# Fitting a minibinder to a mussel perlucin-like protein

This site poses a problem of mixed chemistry. It combines a largely nonpolar helix face, an exposed strand edge with backbone groups free to hydrogen bond, and loops bearing lysines. A binder has to meet all three with a single fold. The target is a perlucin-like protein from Mytilus californianus, and the binder is an 80-residue minibinder.

Target sequence: MFSSDALSWYLAESSCRGHGARLAEVTTKAQSDYLISMVKILKNGHEYWLGGRDDIIEGTWQWASSDRVFTYTAWGPSNPSNSGGNEDCLHLHDFGSDGIKWNDILCQRAMKFICEKQLDSDNSEIIG

Starting binder: GKRLLPIYNPDDDDDDDDDYVFLIEAKKEGDKLDLTVKVRKKKDKGKWKKVDPKVEKKIKDAIEKTKVLKDGNNEELIIN

Predicted starting complex, target first:
Amino acid sequence: MFSSDALSWYLAESSCRGHGARLAEVTTKAQSDYLISMVKILKNGHEYWLGGRDDIIEGTWQWASSDRVFTYTAWGPSNPSNSGGNEDCLHLHDFGSDGIKWNDILCQRAMKFICEKQLDSDNSEIIG
Amino acid sequence: GKRLLPIYNPDDDDDDDDDYVFLIEAKKEGDKLDLTVKVRKKKDKGKWKKVDPKVEKKIKDAIEKTKVLKDGNNEELIIN
């Protein structure tokens, strides 16, 4: 058993917010390809939380930080499966020959995670 | 010097189950891509290493190939 000090989805999101970031929200194929490339290049693991959940409206996957319902998806074979019970969270999973794709699992599971932060200028008009 | 900083090389087969934190900052302005990649062990807070230049090049090539960054956009990615 090699359980690490990885974090539940909620603690991972909190950790990202502590860096001024959020769990990654993957809304385009370009983002998906980029993240998968990083995971493969860095070889740090195979399982990472992303910012998606399906517990706000049961059966509806949403990005937790932006509140957007999924439109782009990259689910692996037979997913989402809902095998984690009532509360499922999105993570990257290595499906072998099918590649790194999306999977759903119990949000309490400890896992590594990917935070994202857009570094370009903020939208000052919101403040002003 | 020959050994400026400890260097992360994922091709080192040391069977290391340590958790790493990666910081990838990428900014694209026209044809220029500013890329910074740092890594540390989760347990060794404050001890950042550079990645092997070959790894950095692979990351740069991936950003360019996937076209994830548009002109004038920036992104910071943290892999924990």
């Amino acid at each position: 058993m090699f359980s690490s000090d990885a974090l539940s989805w909620y603690l991972a999101e909190s950790s990202c917010r502590g860096h001024g970031a959020r769990l990654a929200e993957v809304t385009t194929k370009a983002q998906s390809d980029y993240l998968i490339s990083m995971v493969k290049i860095l070889k740090n693991g195979h399982e990472y939380w992303l910012g998606g959940r399906d517990d706000i409206i049961e059966g509806t996957w949403q990005w937790a930080s932006s509140d957007r319902v999924f439109t782009y998806t990259a689910w692996g074979p037979s997913n989402p499966s809902n095998s984690g019970g009532n509360e499922d969270c999105l993570h990257l999973h290595d499906f072998g020959s099918d590649g790194i794709k999306w999977n759903d699992i119990l949000c309490q599971r400890a896992m590594k995670f990917i935070c994202e932060k857009q570094l370009d200028s903020d939208n000052s008009e919101i403040i002003g | 010097g020959k050994r400026l900083l400890p260097i992360y090389n994922p091709d080192d087969d040391d069977d290391d189950d340590d958790d790493y934190v990666f910081l990838i900052e990428a900014k694209k302005e026209g044809d220029k891509l500013d890329l910074t990649v740092k890594v540390r062990k989760k347990k060794d807070k404050g001890k950042w290493k550079k990645v092997d230049p070959k790894v950095e090049k692979k990351i740069k090539d991936a950003i360019e190939k996937t076209k994830v960054l548009k002109d004038g956009n920036n992104e910071e990615l943290i892999i924990n």

All structures and outcomes here are computed by modelling, with no experimental check. Each variant makes two swaps in the running best, initially the starting binder. Residues belong to the binder unless marked as the target's.

## The loops and first strand

What happens with P10I and V68A? Both sit in loops, P10 against target K43 and V68 against target A30, Q31 and Y34. The variant scores far below the start. I10 finds no lasting contact, A68 reaches only target Y34, and the binder shifts, breaking D11's salt bridge to target K43. Loosening two separate contacts at once may be the cause.

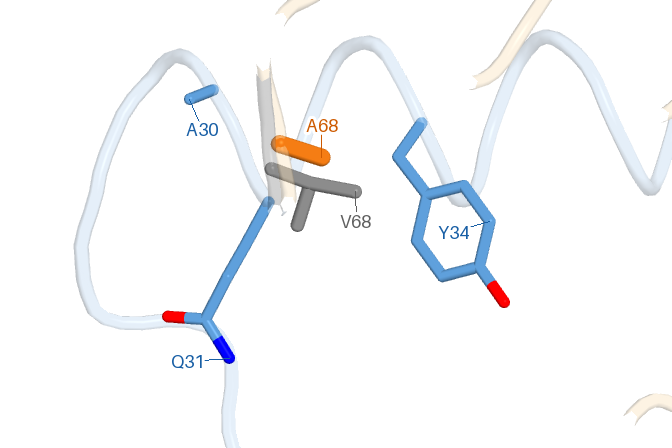
V68A beside target A30, Q31 and Y34, with the old side chain gray, the new one orange and target residues blue. These views use one predicted model apiece and draw its polar contacts as dashes; the description keeps to bonds found in a majority of the models.

How do Y20L and F22I fare in the first strand? Y20 makes a backbone hydrogen bond to target N44, and F22 rests on target L42 and N44. The pair is predicted to be severely damaging. The model cannot place the binder reliably, perhaps because aliphatic side chains do not replace the rings' broad surfaces.

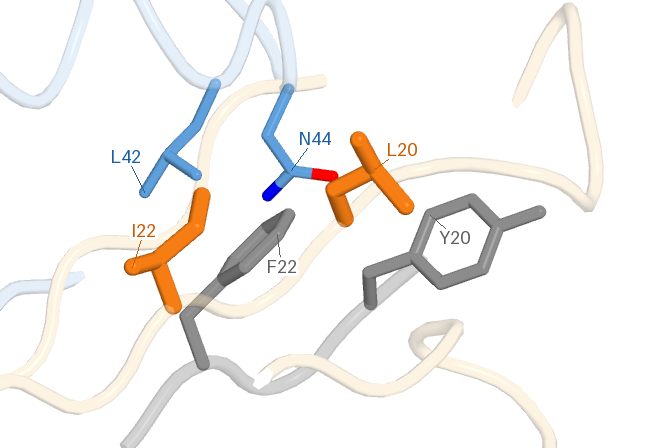
F22I and Y20L overlaid on the earlier pose, near target L42 and N44.

What about P10V with V55Y? P10 lies against target K43, while V55, in the helix, grazes target I41 and L42. This scores far below the running best, with no dependable placement. Valine may loosen the loop, or tyrosine may crowd the helix face.

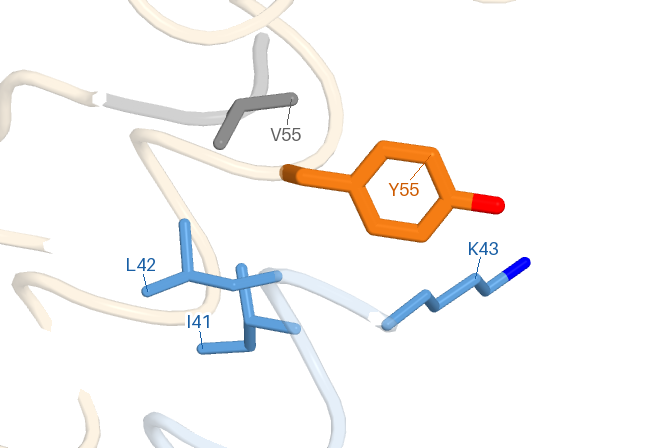
V55Y overlaid on the earlier pose, near target I41, L42 and K43.

What do D11E and K42G do? In the loops, D11 forms a salt bridge with target K43, and K42 hydrogen bonds to the backbone of target D5. The swaps are predicted to be very damaging. E11 only brushes target K43, G42 makes no stable contact, and P10, F22 and I24 lose packing, despite gains at N74 and I79. Keeping a charge seems not to guarantee its salt bridge.

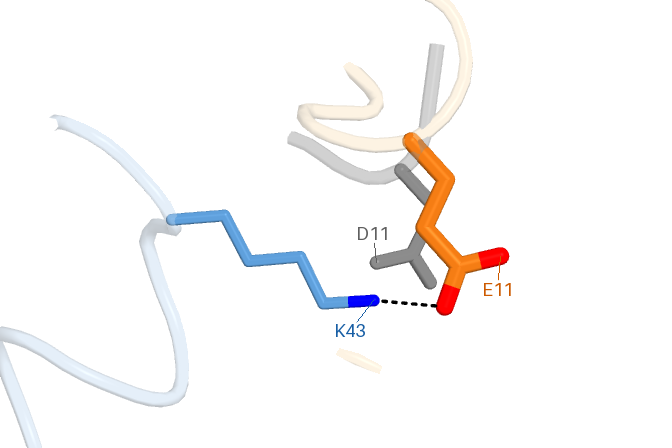
D11E near target K43, with the old binder overlaid on the new pose.

What comes of D11Y and D17Y? D11 pairs with target K43, whereas D17, in the same acidic loop, has no regular partner. The variant falls far below the running best. Neither tyrosine settles on the target, the binder moves, and P10 and I78 lose packing. The rings apparently offer nothing in return for the lost charge pairing.

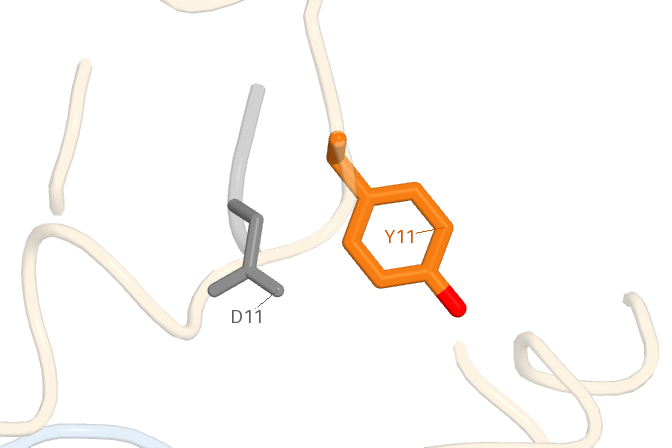
D11Y, with the old binder overlaid on the new pose and no target residue near enough to draw.

## The third strand and the helix

How does the third strand respond to I78L and I79W? I78 touches target H19 and C115 and pairs with the latter's backbone, while I79 contacts target Y48 and I114. The prediction is heavily damaging, and the binder's position becomes uncertain. Isoleucine's branching suits strands, so losing it twice may weaken the pairing, and tryptophan may also be too bulky.

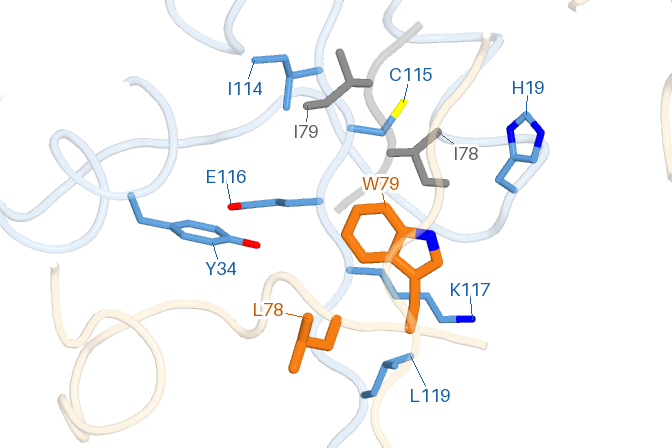
I79W and I78L overlaid on the earlier pose, near target H19, Y34, I114 and C115.

And E76K with L77A? E76 lies along target K117, bonded backbone to backbone, and L77 nestles among target Y34, L35, M38 and I114. The variant scores below the running best. The binder shifts, K76 hardly reaches target K117, and A77 just grazes target C115. Alanine probably underfills the nonpolar hollow, while the two lysines may repel.

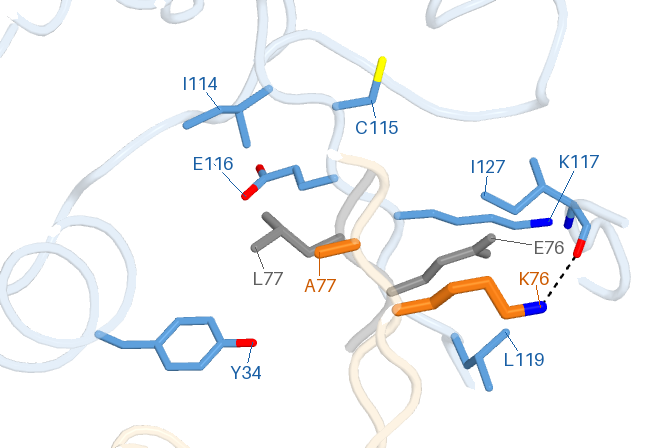
L77A and E76K near target Y34, I114, C115 and K117.

Where do V68L and I78S lead? V68 touches target A30, Q31 and Y34 from its loop, and I78 covers target H19 and C115. Together the swaps are predicted to be highly damaging. No trustworthy complex emerges. Serine could keep the backbone bond, but it lacks isoleucine's nonpolar surface and strand preference, though L68 may also contribute.

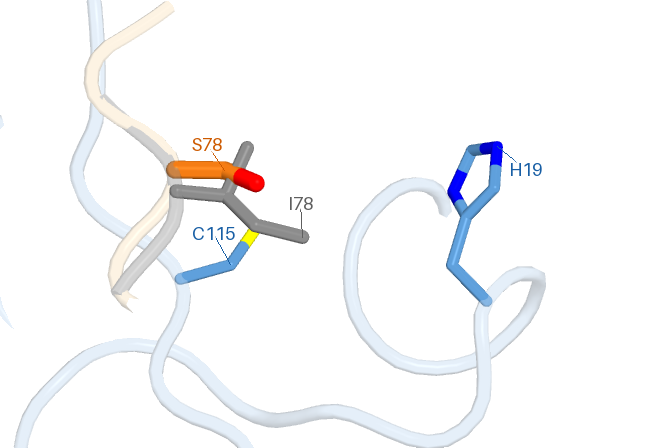
I78S beside target H19 and C115.

What is the effect of T66V and E75A? T66, in the helix, meets target D33 and Y34, and E75, in the third strand, sits near the like-charged target E116. The result scores well below the running best. V66 keeps only target Y34, A75 skims target L119, and V68 loses target Q31. Thinner packing may outweigh any relief from repulsion.

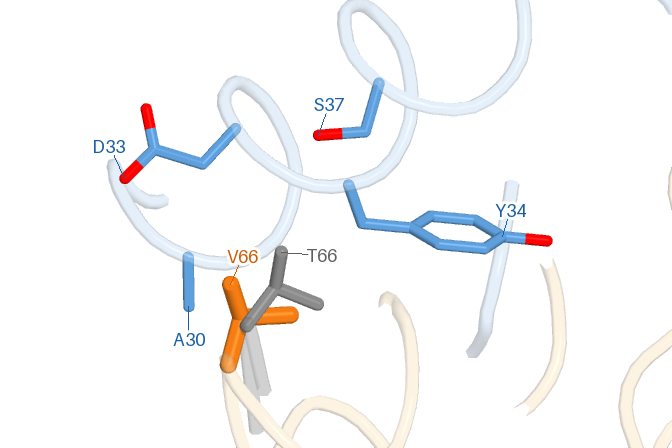
T66V near target A30, D33, Y34 and S37.

How do F22V and T66K perform? F22 lies on target L42 and N44, and T66 on target D33 and Y34. They are predicted to be severely damaging, leaving the docking unresolved. Valine offers less surface than the ring, and lysine may fit poorly between the helices despite the nearby aspartate.

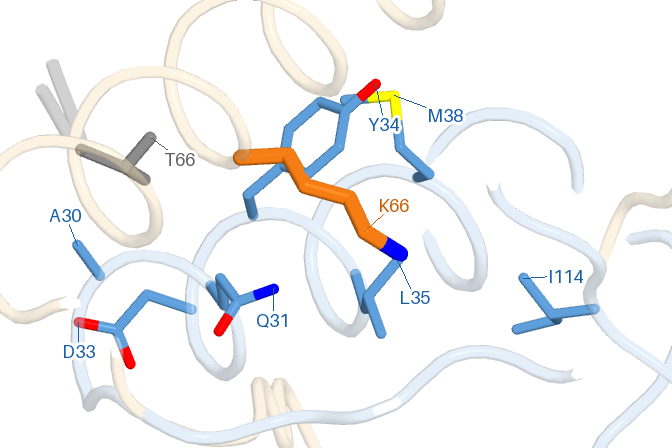
T66K overlaid on the earlier pose, near target A30, Q31, D33 and Y34.

What follows from E76D and L77F? E76 pairs with target K117, and L77 fills the hollow by target Y34, L35, M38 and I114. This variant scores far below the running best and has no reliable placement. Aspartate is a poor strand former, and a rigid ring may not fit where leucine does.

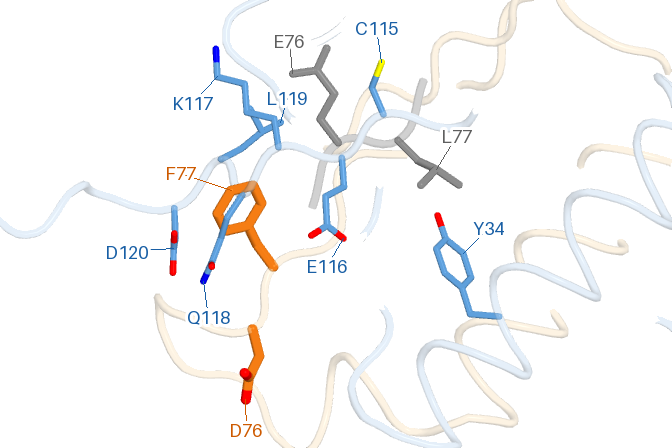
L77F and E76D overlaid on the earlier pose, near target Y34, C115, E116 and K117.

## The approaches to the strands

What changes with D18P and E75L? D18, in the acidic loop, has no lasting target contact, and E75 lies close to target E116. The pair is predicted to be advantageous and becomes the running best. P18 makes a backbone hydrogen bond to target N44, and L75 packs against target Y34. The binder shifts: D13 engages target K43 and Y8 packs on target L42, while D11's salt bridge and some F22 and K58 packing disappear. Proline may steady the loop, and leucine replaces repulsion with a nonpolar contact that alanine did not make, but their shares cannot be separated.

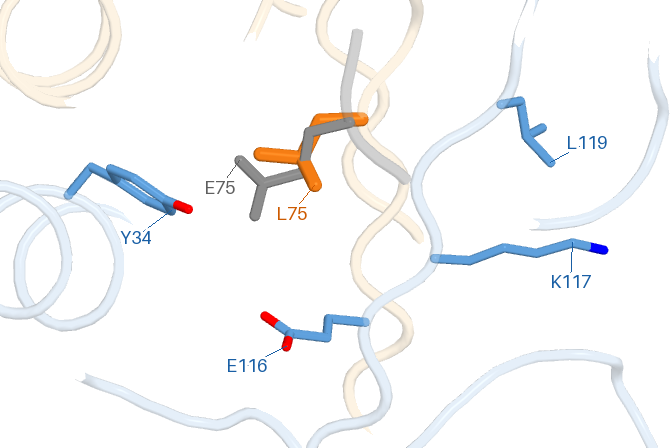
E75L among target Y34, E116, K117 and L119.

How do V68A and N74A fare in this pose? V68 now makes a backbone hydrogen bond to target Q118, and N74 pairs with the backbone of target L119. The variant scores above the running best and replaces it. Both bonds persist, A74 packs against target L119, and A62 gains contact with target D33. Smaller side chains may allow a closer fit. V68A also appeared in a much poorer variant, so its effect may depend on the pose or the accompanying swap.

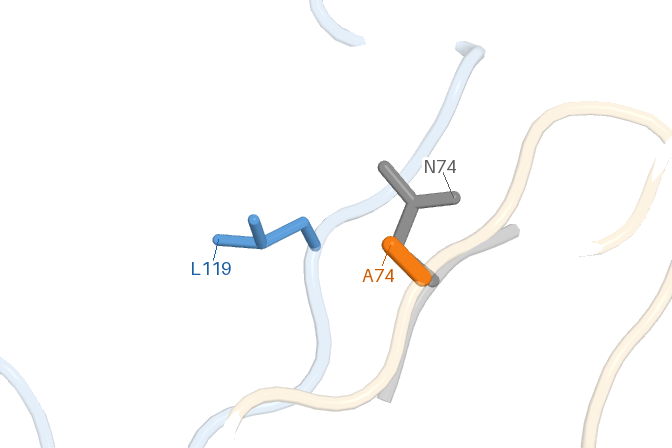
N74A beside target L119.

## The acidic loop and its neighbours

What happens with D17N and K45P? D17 now forms a salt bridge with target K112, while K45, in another loop, has no consistent target contact. The swaps are predicted to be tolerated, without displacing the running best. N17 still rests against target K112, and P45 stays unengaged. The charge seems dispensable, perhaps because D19 can pair with the same lysine.

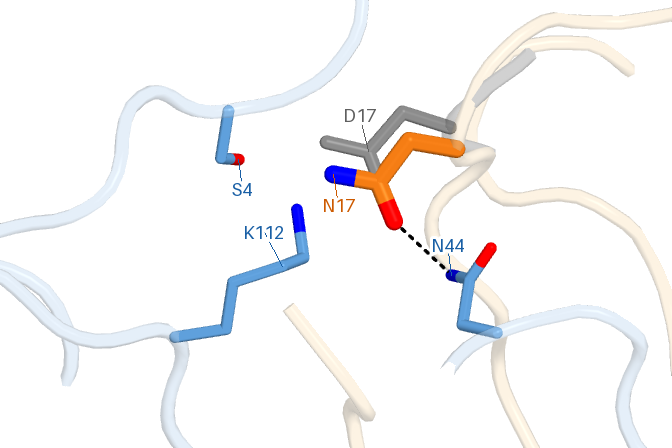
D17N near target S4, N44 and K112.

What about V55K and A68K? V55 contacts target S37 and I41, and A68 bonds through its backbone to target Q118. The variant scores about level with the running best, which stays. K55 retains target I41, probably through its hydrocarbon stem, while K68 only brushes target T27, Q31 and Q118. Both positions may be exposed enough to accept a charge.

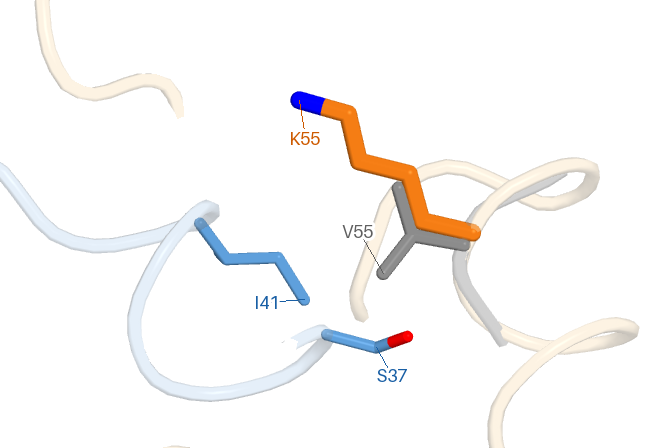
V55K beside target S37 and I41.

What do Y20R and E29K bring to the first strand? Y20 packs against target L42 and N44 and hydrogen bonds to the backbone of target K43, while E29 has no regular target contact. They are predicted to be very damaging. Neither new residue holds the target, and Y8 and D13 lose contacts, although D11 regains its salt bridge and K42 reaches target H19. The missing ring probably helped organize this region.

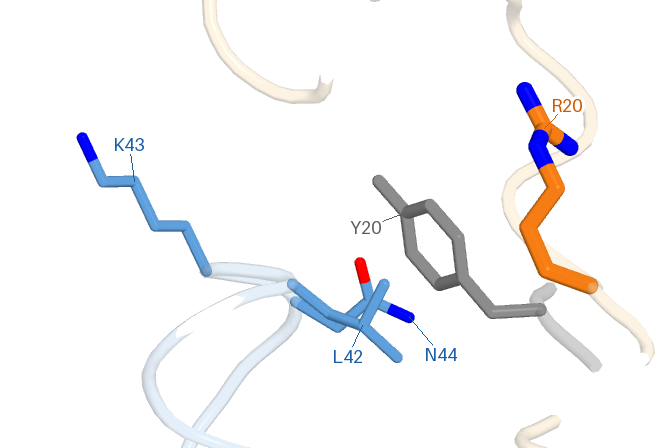
Y20R near target L42, K43 and N44.

How does D17N behave alongside K67G? D17 pairs with target K112, and K67, just past the helix, makes no steady contact. The outcome is essentially unchanged, so the running best stands. N17 again lies against target K112, G67 remains free, and I78 loses target H19. None of these differences appears to matter much.

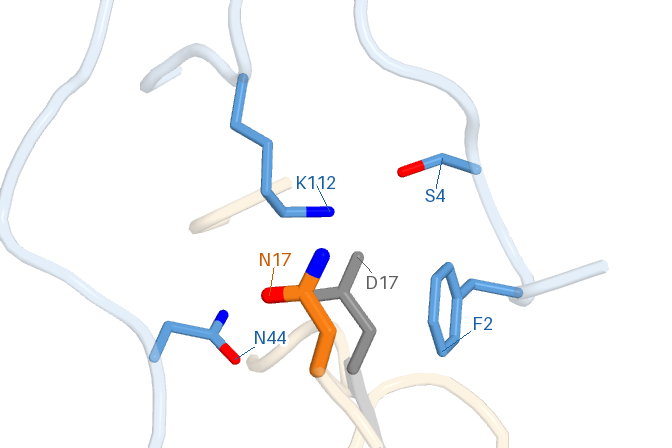
D17N near target F2, S4, N44 and K112.

And P10I with D17N? P10 rests on target K43, and D17 bridges to target K112. This is predicted to be tolerated but is not carried forward. I10 packs against target L42 and K43, N17's contacts are faint, and D19 gains a hydrogen bond to target S4. Y8 loses target I41 and L42, so the contacts may simply trade off. Unlike in the starting background, I10 finds a surface here.

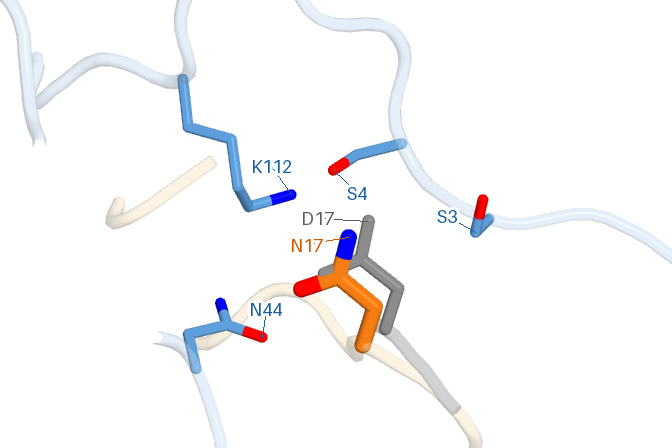
D17N near target S3, S4, N44 and K112.

What results from Y20M and D71T? Y20 covers target L42 and N44 and bonds to target K43, while D71 sits in a loop without a stable partner. The variant scores far below the running best. M20 scarcely reaches target N44, T71 is unengaged, and the binder shifts, costing Y8 and D13 contacts while K58 regains target I41. Nonpolar character alone seems a poor substitute for tyrosine.

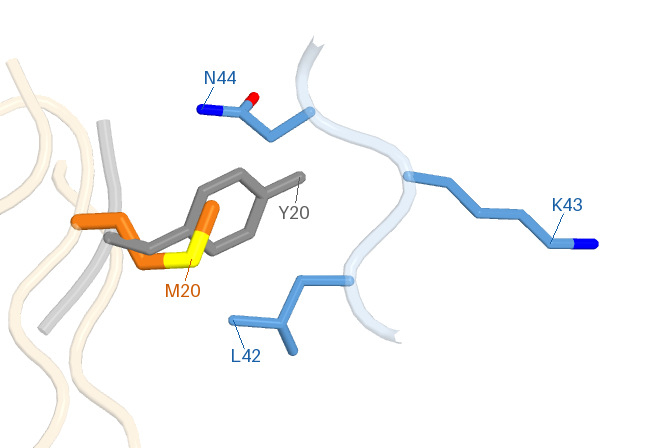
Y20M near target L42, K43 and N44.

## What this target wants

The best design overall carries D18P, V68A, N74A and E75L. It scores far above the start, and its modelled interface is confident.

Its sequence: GKRLLPIYNPDDDDDDDPDYVFLIEAKKEGDKLDLTVKVRKKKDKGKWKKVDPKVEKKIKDAIEKTKALKDGNALELIIN

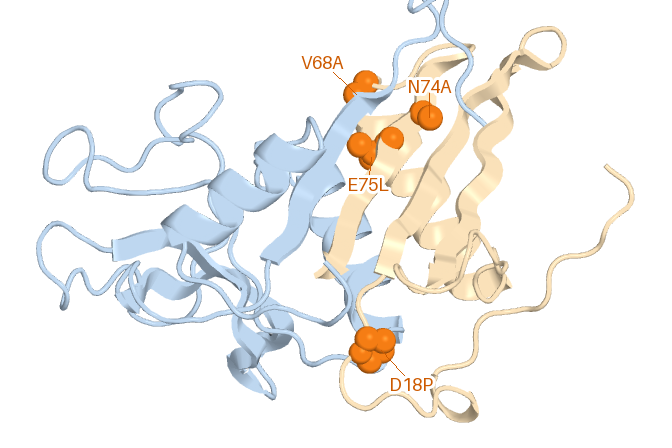
The whole final complex, with the target pale blue, the binder pale orange and side chains that differ from the start as orange spheres.

The predictions favor a binder strand whose backbone pairs with target F113, C115, K117 and L119. Along it, they favor a small residue at 74, leucine at 75 against target Y34, glutamate at 76, leucine at 77 in the nonpolar hollow, and isoleucines at 78 and 79. The binder's helix covers the target's with I59, A62, I63 and T66.

Around target L42, K43 and N44, they favor aromatic Y20 and F22, with proline at 18. Every variant replacing either ring fares much worse, though each carries a second swap. The charge at 17 appears optional, and the improved design accepts isoleucine at 10 and lysines at 55 and 68.

The predictions argue against removing those rings, markedly shrinking or enlarging side chains at 77 to 79, or leaving an acid at 75 beside target E116.